Editing a minibinder against an Activator of HSP90 ATPase

The target is a protein from Actinomycetes annotated as an Activator of HSP90 ATPase, and the sequence used here may be one domain of it. Its binding site combines loops, strands and a helical surface.

Target sequence: MTSSRVRHGQVTHTRVVAATPAEVFAAFGPPLRLDWFRIPGSLGHEIDYRVGGGETASGAFTPDAERELIEYSSRYLDLVPGERIVFAYGLAVQGVRRQAALVTIELSAVDGGTALSYTEQYALTGFDGDGERDARHQEGSIPLLLNRLDHALAR

Starting binder, 93 residues: DSATYFIFGILQKQEFIADVSVDKAKKQVKDPELLEEALKEMKKIVEEFLKEIAKIVREYKKGKITIDELEKKAEKALKEFEKKMEEVVKKYQ

The predicted pose of the binder on its target:
Amino acid sequence: MTSSRVRHGQVTHTRVVAATPAEVFAAFGPPLRLDWFRIPGSLGHEIDYRVGGGETASGAFTPDAERELIEYSSRYLDLVPGERIVFAYGLAVQGVRRQAALVTIELSAVDGGTALSYTEQYALTGFDGDGERDARHQEGSIPLLLNRLDHALAR
Amino acid sequence: DSATYFIFGILQKQEFIADVSVDKAKKQVKDPELLEEALKEMKKIVEEFLKEIAKIVREYKKGKITIDELEKKAEKALKEFEKKMEEVVKKYQ
């Protein structure tokens, strides 16, 4: 009763980034994006940062002898410099699609830099049980990702 | 497997902590030989952490611990990793 289920969810994270909207927008593209957005054990990472382009990243990570292949791919749906980024992505583990999502990033100038809003609307398609553990870990990954963005921009 | 997303997150945290620690050492350690020593210590701490995570994952896959126990053990290992990296930064201040 569980093998074909999809678990949907949505999460929004907000923060102020100490950089201009133009700088933050640029950081979601090359070259900086290649630095702060990494799959451990990287096997490749390419970005075509334009509407209709996309990003691919892969890595083989696990600390045990059975290295799991993670494959990430996205397509940019809307890019408004300094204001908005919208992309859809998919994630596969060992060739099995586990997740699809729509990401909307909104940027606006504020005192101290940029108010950033990161919204992800996701569908989990590969999970154990009811998917709550997977959803919790997926949603928790967003603040971690944004910490890496902050660090990259502060260099 | 539901451990995959969790372990992915643990490795992302480890990489971030290591990046921050390396950057701090590069900014504060002026003597090139002492900096090289600090970076070698950090690399060793990373290697030890990855070995510990590998052990935890193997125990889980063999059914010796539950997913909840895997998460607890991995988070504890990550906290110890962070402490050790911070200690190296302080040692070469």
């Amino acid at each position: 009763m569980t093998s074909s289920r999809v678990r949907h969810g949505q999460v929004t994270h907000t923060r102020v980034v100490a950089a201009t909207p133009a700088e933050v927008f640029a950081a979601f593209g090359p070259p900086l994006r290649l630095d702060w957005f990494r799959i451990p054990g990287s096997l490749g990472h390419e970005i075509d940062y334009r509407v209709g382009g996309g990003e691919t990243a892969s890595g083989a990570f696990t600390p045990d002898a059975e290295r799991e292949l993670i494959e990430y791919s996205s397509r940019y749906l809307d890019l408004v410099p300094g204001e908005r980024i919208v992309f859809a992505y998919g994630l596969a583990v060992q060739g099995v699609r586990r997740q699809a999502a729509l990401v909307t990033i909104e940027l606006s100038a504020v005192d101290g830099g940029t108010a950033l809003s990161y919204t992800e609307q996701y569908a989990l398609t590969g999970f154990d049980g009811d998917g709550e553990r997977d959803a919790r870990h997926q949603e928790g990954s967003i603040p971690l990702l944004l910490n890496r963005l902050d660090h990259a921009l502060a260099r | 497997d539901s451990a995959t997303y969790f372990i992915f997150g643990i490795l992302q945290k480890q990489e971030f902590i290591a990046d921050v620690s390396v950057d701090k050492a590069k900014k504060q350690v002026k003597d090139p030989e002492l900096l090289e020593e600090a970076l070698k210590e950090m690399k060793k701490i990373v290697e030890e952490f990855l070995k510990e995570i590998a052990k935890i994952v193997r125990e889980y896959k063999k059914g010796k611990i539950t997913i909840d126990e895997l998460e607890k053990k991995a988070e504890k290992a990550l906290k110890e990793f962070e402490k050790k990296m911070e200690e190296v930064v302080k040692k070469y201040q």

All structures and effects described here come from computer prediction, and none has been confirmed by experiment.

The binder's first helix runs across the site, from the target's Asp128 loop, past Pro40 and Phe61, to His151. Its second helix meets the target loop around Pro63, and its third lies beside the target's Arg133. Each variant is made from the best design so far, called the incumbent, and compared with it. Edits always refer to the binder.

1. What does L11E, in the first helix, do to the starting design? Result: the edit is predicted to be harmless but no improvement, so the incumbent stays. The binder's Leu11 rests against the target's Pro40 and Phe61. Glutamate keeps that contact and adds hydrogen bonds to the side chain and backbone of the target's Thr62. These bonds may offset the cost of placing a charge beside nonpolar rings.

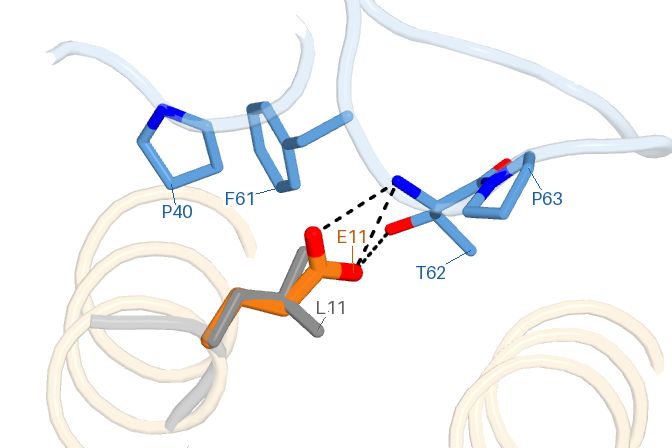
L11E near the target's Pro40, Phe61 and Thr62, with the old side chain in gray, the new one in orange and target residues in blue. Here and below, any dashes link polar atoms that lie close in one sampled model; some don't hold up in repeat predictions, and the text doesn't count them.

2. How does F8P, also in the first helix, fare? Result: it comes out behind in the prediction and is dropped. The binder's Phe8 covers a hydrophobic patch formed by the target's Ile39, Pro40 and Phe61, whereas proline reaches only the target's Ile70. Proline probably leaves the patch underfilled, and its lack of a backbone NH may also disturb the helix.

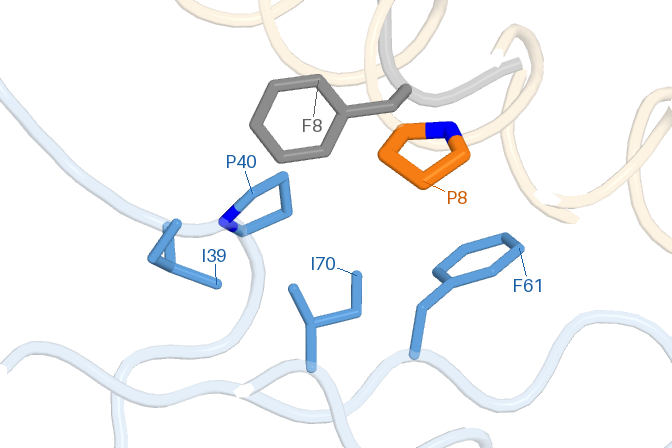
F8P with the target's Ile39, Pro40, Phe61 and Ile70.

3. What follows from D23Y, farther along the same helix? Result: it is expected to reduce affinity sharply and is set aside. The binder's Asp23 hydrogen-bonds to the target's His151 and forms a salt bridge with its Arg155. Tyrosine lies against both residues but makes neither bond. Losing those polar links may contribute, though the contacts alone do not establish why the penalty is so large.

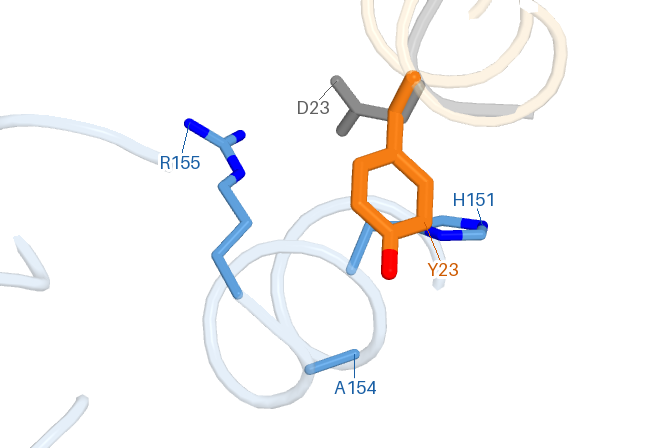
D23Y with the target's His151, Ala154 and Arg155, the old binder laid onto the new pose.

4. What is the effect of D68W in the third helix? Result: the calculation disfavors it, and the incumbent stands. The binder's Asp68 forms a salt bridge with the target's Arg133. Tryptophan still contacts the arginine, but a neutral ring seems a poor substitute for the opposite charge.

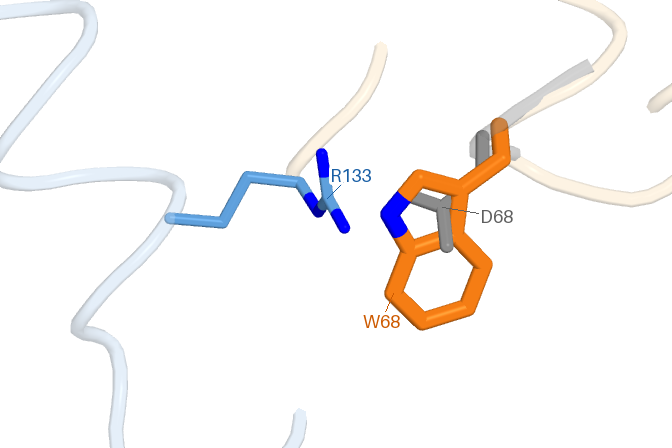
D68W beside the target's Arg133.

5. And what of D68P at the same position? Result: this edit is expected to hurt and is not kept. Proline hardly reaches the target's Arg133 and may strain the binder's helix. Since a bulky and a compact replacement both fall behind, the lost salt bridge is the likeliest shared cause.

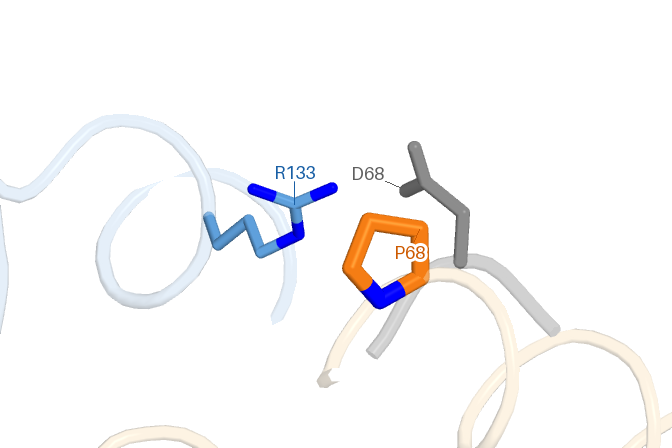
D68P beside the target's Arg133.

6. How does V20F, in the first helix, compare? Result: it is predicted to be harmful, so valine stays. The binder's Val20 sits against the target's His151, while the larger phenylalanine only grazes it. The ring apparently cannot settle into the space that valine uses, a reminder that a bigger side chain need not make more contact.

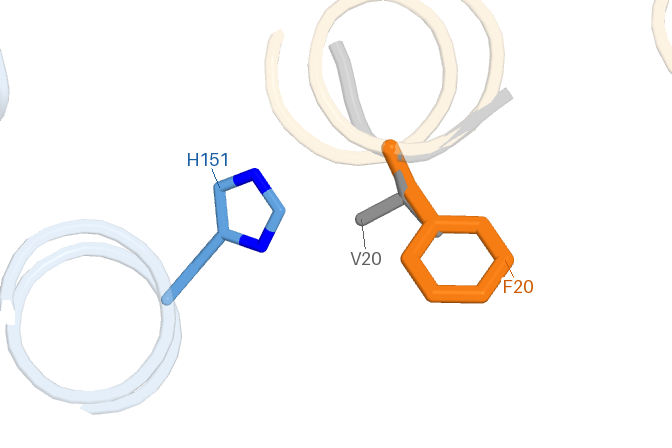
V20F next to the target's His151.

7. What happens with E15W in the first helix? Result: the variant comes out far behind in the prediction and is discarded. The binder's Glu15 forms a salt bridge with the target's Arg38 and touches its Pro40. Tryptophan gives up both and leans on the target's Arg38 and Arg148, while the binder's Phe16 loses contact with the target's His151. The bulky ring may unsettle this stretch of the interface, beyond simply removing a charge.

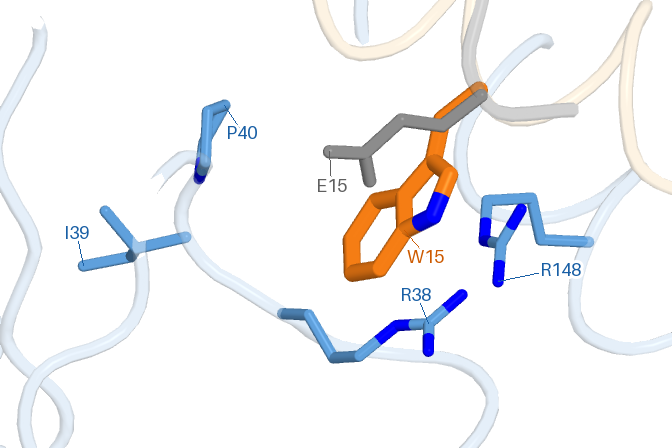
E15W among the target's Arg38, Ile39, Pro40 and Arg148.

8. What do Y5M in the first helix and I67L in the third do together? Result: the pair is expected to enhance affinity, and this variant becomes the incumbent. The binder's Tyr5 contacts the target's Leu91, Asp134 and Gln138 and hydrogen-bonds to its Gln99. Met5 keeps Leu91 and trades the rest for the target's Arg98. The binder's Leu67 touches the target's Arg133 as isoleucine does, and the binder's Ser2 gains hydrogen bonds to the target's Asp128. Flexible methionine may let the start of the helix seat more closely, but neither edit can be credited alone.

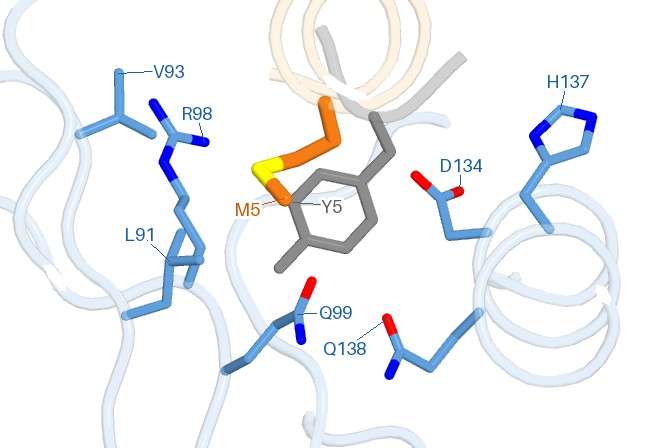
Y5M with target residues including Leu91, Arg98, Gln99, Asp134 and Gln138.

9. How does F8L fare on this new background? Result: it comes out about level in the prediction and is not adopted. In the incumbent, the binder's Phe8 touches the target's Ile39, Pro40 and Ile70. Leucine loses Ile39 but holds the others. Taken with F8P, this suggests that the patch wants a sizable, helix-compatible hydrophobic residue, which need not be aromatic.

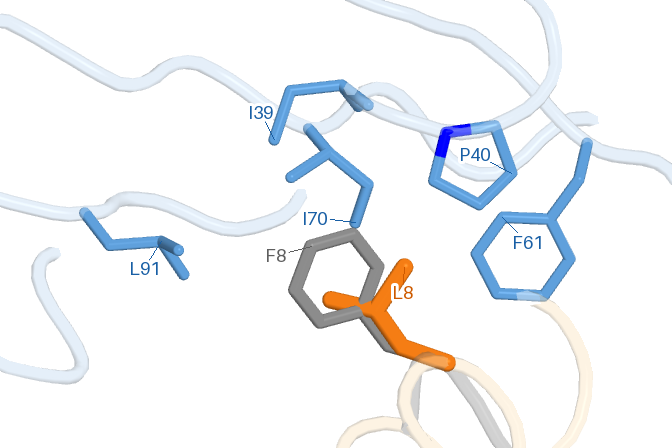
F8L with the target's Ile39, Pro40, Phe61, Ile70 and Leu91.

10. What does F16L do in the first helix? Result: it is expected to reduce affinity, so phenylalanine remains. The binder's Phe16 lies against the target's Asn147, Arg148 and His151, and leucine reaches the same residues. The list of partners therefore does not explain the loss. A flat ring may fit against arginine and histidine better than a branched chain does.

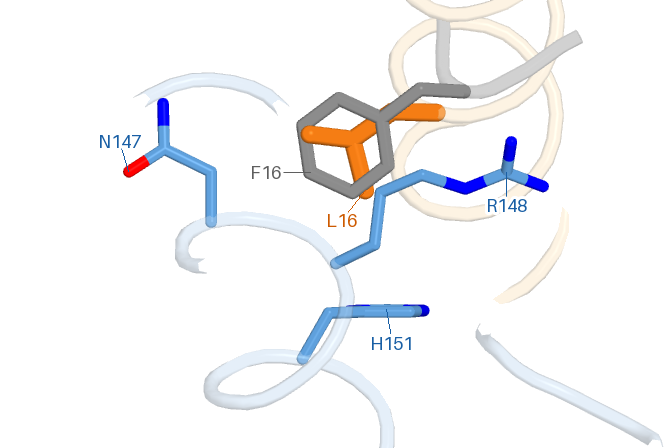
F16L with the target's Asn147, Arg148 and His151.

11. What happens when F8L is combined with L67P in the third helix? Result: the combination is disfavored by the calculation and dropped. The binder's Leu8 contacts the target's Pro40, Phe61 and Ile70, again missing Ile39. Pro67 scarcely meets the target's Arg133, which Leu67 rests against. Because F8L alone is neutral, proline is the likely cause, through lost contact or a distorted helix.

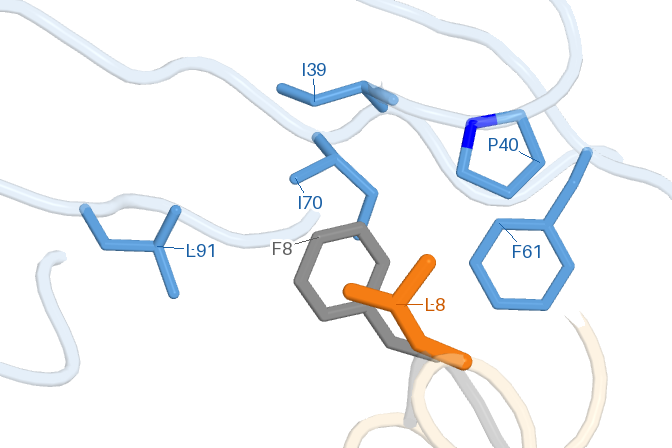
F8L in the paired variant, with the target's Ile39, Pro40, Phe61, Ile70 and Leu91.

12. What is the effect of E37K, a charge reversal in the second helix? Result: it is predicted to be harmless, with no gain, and the incumbent is retained. Neither side chain makes lasting contact with the target. The salt bridge from the binder's Glu15 to the target's Arg38 disappears without an evident penalty, so its loss probably does not account for the E15W result by itself.

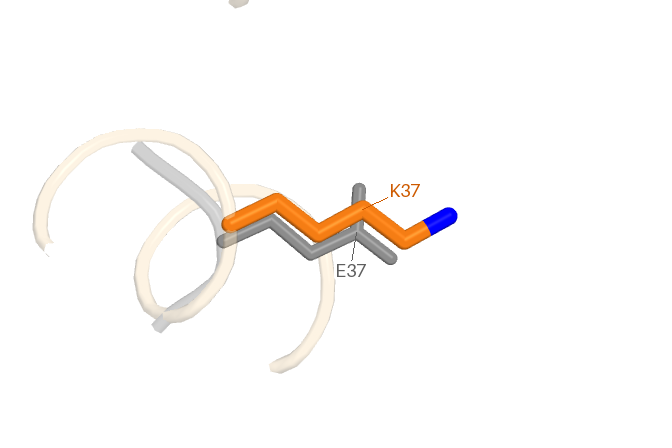
E37K, with no target residue close enough to be drawn.

13. How do Q12V and K13A, neighbors in the first helix, fare together? Result: they are expected to hurt and are not carried forward. Valine keeps the contact of the binder's Gln12 with the target's Pro40, but the backbone hydrogen bond to the target's Arg148 is lost. Alanine no longer reaches the target's Leu144, as Lys13 does. The binder's Glu15 and Asp19 also lose salt bridges to the target's Arg38 and Arg148, respectively. Shorter side chains may loosen this region, though the edits cannot be judged separately.

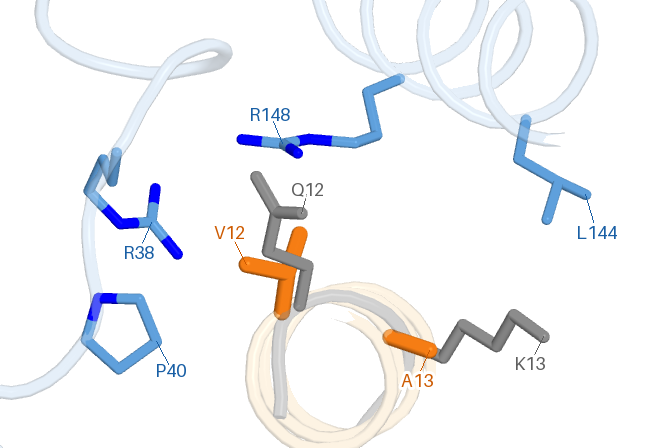
Q12V and K13A with the target's Arg38, Pro40, Leu144 and Arg148.

14. What comes of pairing Q12E with D23F? Result: predicted affinity is about unchanged, and the incumbent stays. The binder's Glu12 preserves the contact with the target's Pro40 and the backbone bond to its Arg148. Phe23, like tyrosine earlier, lies against the target's His151 and Arg155 without aspartate's polar bonds. Those bonds are thus not indispensable in every setting. A new negative charge near the target's arginines might offset their loss, or phenylalanine might be better tolerated than tyrosine.

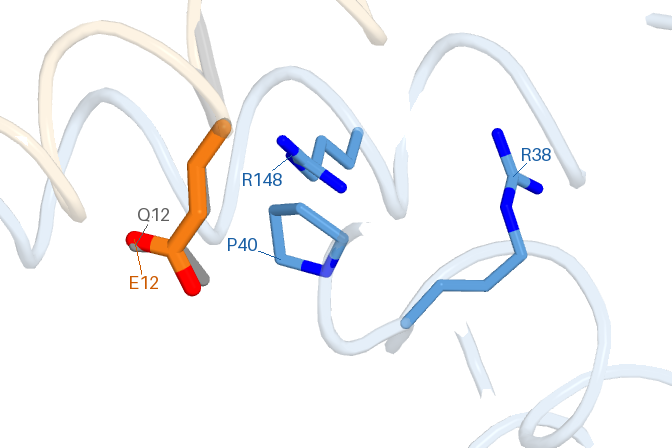
Q12E with the target's Arg38, Pro40 and Arg148.

15. What does E47K, a charge reversal in the second helix, do? Result: it comes out ahead in the prediction, and this variant becomes the incumbent. Neither side chain has a persistent target contact, so there is no direct explanation. Elsewhere, the binder's Leu50 and Ile53 gain contact with the target's Pro63, and the backbone of the binder's Asp1 bonds to the target's Arg98, while the Glu15 bridge to the target's Arg38 is lost. The benefit may come from a small repositioning of the binder or from longer-range electrostatics.

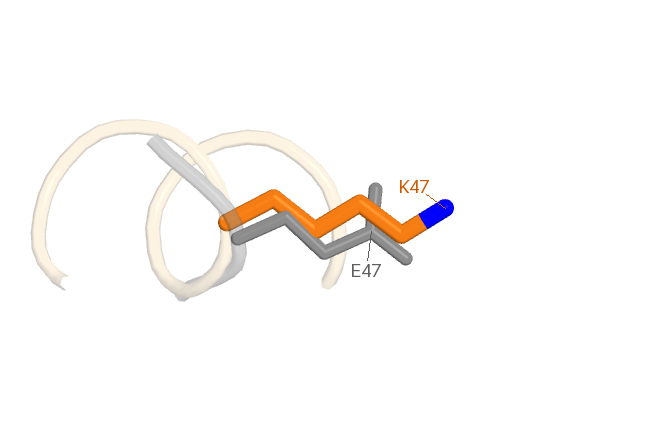
E47K, with no target residue near enough to be drawn.

16. How does F16Y compare with this incumbent? Result: it is predicted to be harmful and is not kept. Tyrosine retains the contacts of the binder's Phe16 with the target's Asn147 and Arg148 but loses His151. The added hydroxyl may displace the ring. With leucine also behind, the position seems sensitive to exact shape.

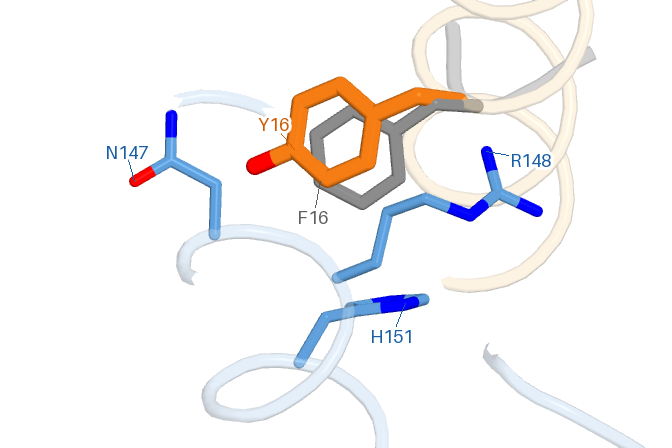
F16Y with the target's Asn147, Arg148 and His151.

17. What follows from Q12R in the first helix? Result: the calculation disfavors it, and glutamine stays. Arginine keeps the contact with the target's Pro40 and the backbone bond to its Arg148, but the binder's Thr4 loses touch with the target's Phe61 and Val93. Repulsion from the target's Arg38 and Arg148 is a plausible cause, consistent with glutamate being tolerated here alongside D23F.

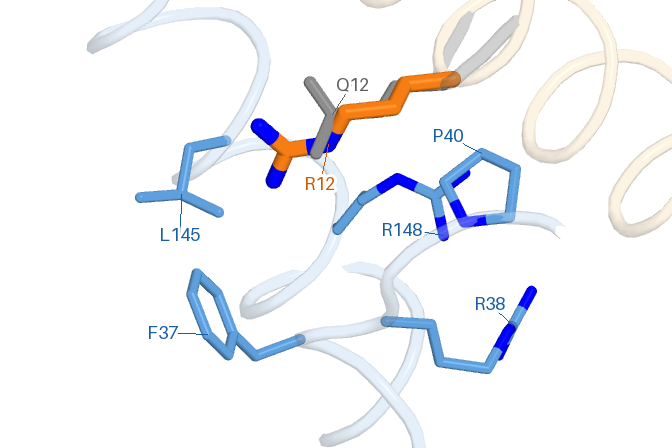
Q12R with target residues including Arg38, Pro40 and Arg148.

The best design overall carries Y5M, I67L and E47K. It comes out far ahead of the starting binder in the prediction, and its interface is modelled with confidence.

Final binder: DSATMFIFGILQKQEFIADVSVDKAKKQVKDPELLEEALKEMKKIVKEFLKEIAKIVREYKKGKITLDELEKKAEKALKEFEKKMEEVVKKYQ

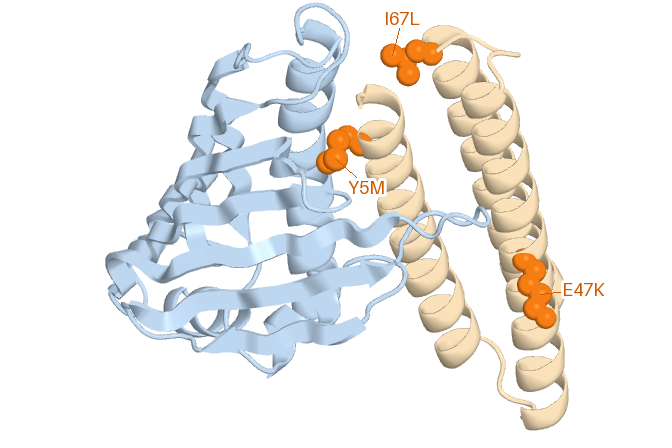
The final complex, with the target in pale blue, the binder in pale orange and side chains that differ from the start as orange spheres.

What does this target want from a binder? The predictions favor a first helix that carries most of the interface. Binder position 8 needs a substantial hydrophobic side chain, phenylalanine or leucine, near the target's Pro40 and Ile70, while position 11 accepts leucine or glutamate. Against the target's His151, the preferred binder residues are phenylalanine at 16 and compact valine at 20. Near the target's Arg38 and Arg148, the calculation favors glutamate over tryptophan at binder position 15 and glutamine over arginine at 12. Long lysine at 13 reaches the target's Leu144, and aspartate facing the target's Arg155 is the safest choice at 23.

The other helices add support. In the second, the binder's nonpolar Leu50, Ile53 and Ala54 meet the target's Pro63, and lysine is favored at 47 despite making no steady contact. In the third, the target's Arg133 is best matched by aspartate at binder position 68. Methionine at 5 and leucine at 67 are favored as a pair. The predictions argue against proline at binder positions 8, 67 and 68, tyrosine at 16 and 23, bulky rings at 15, 20 and 68, and shortening 12 and 13 together.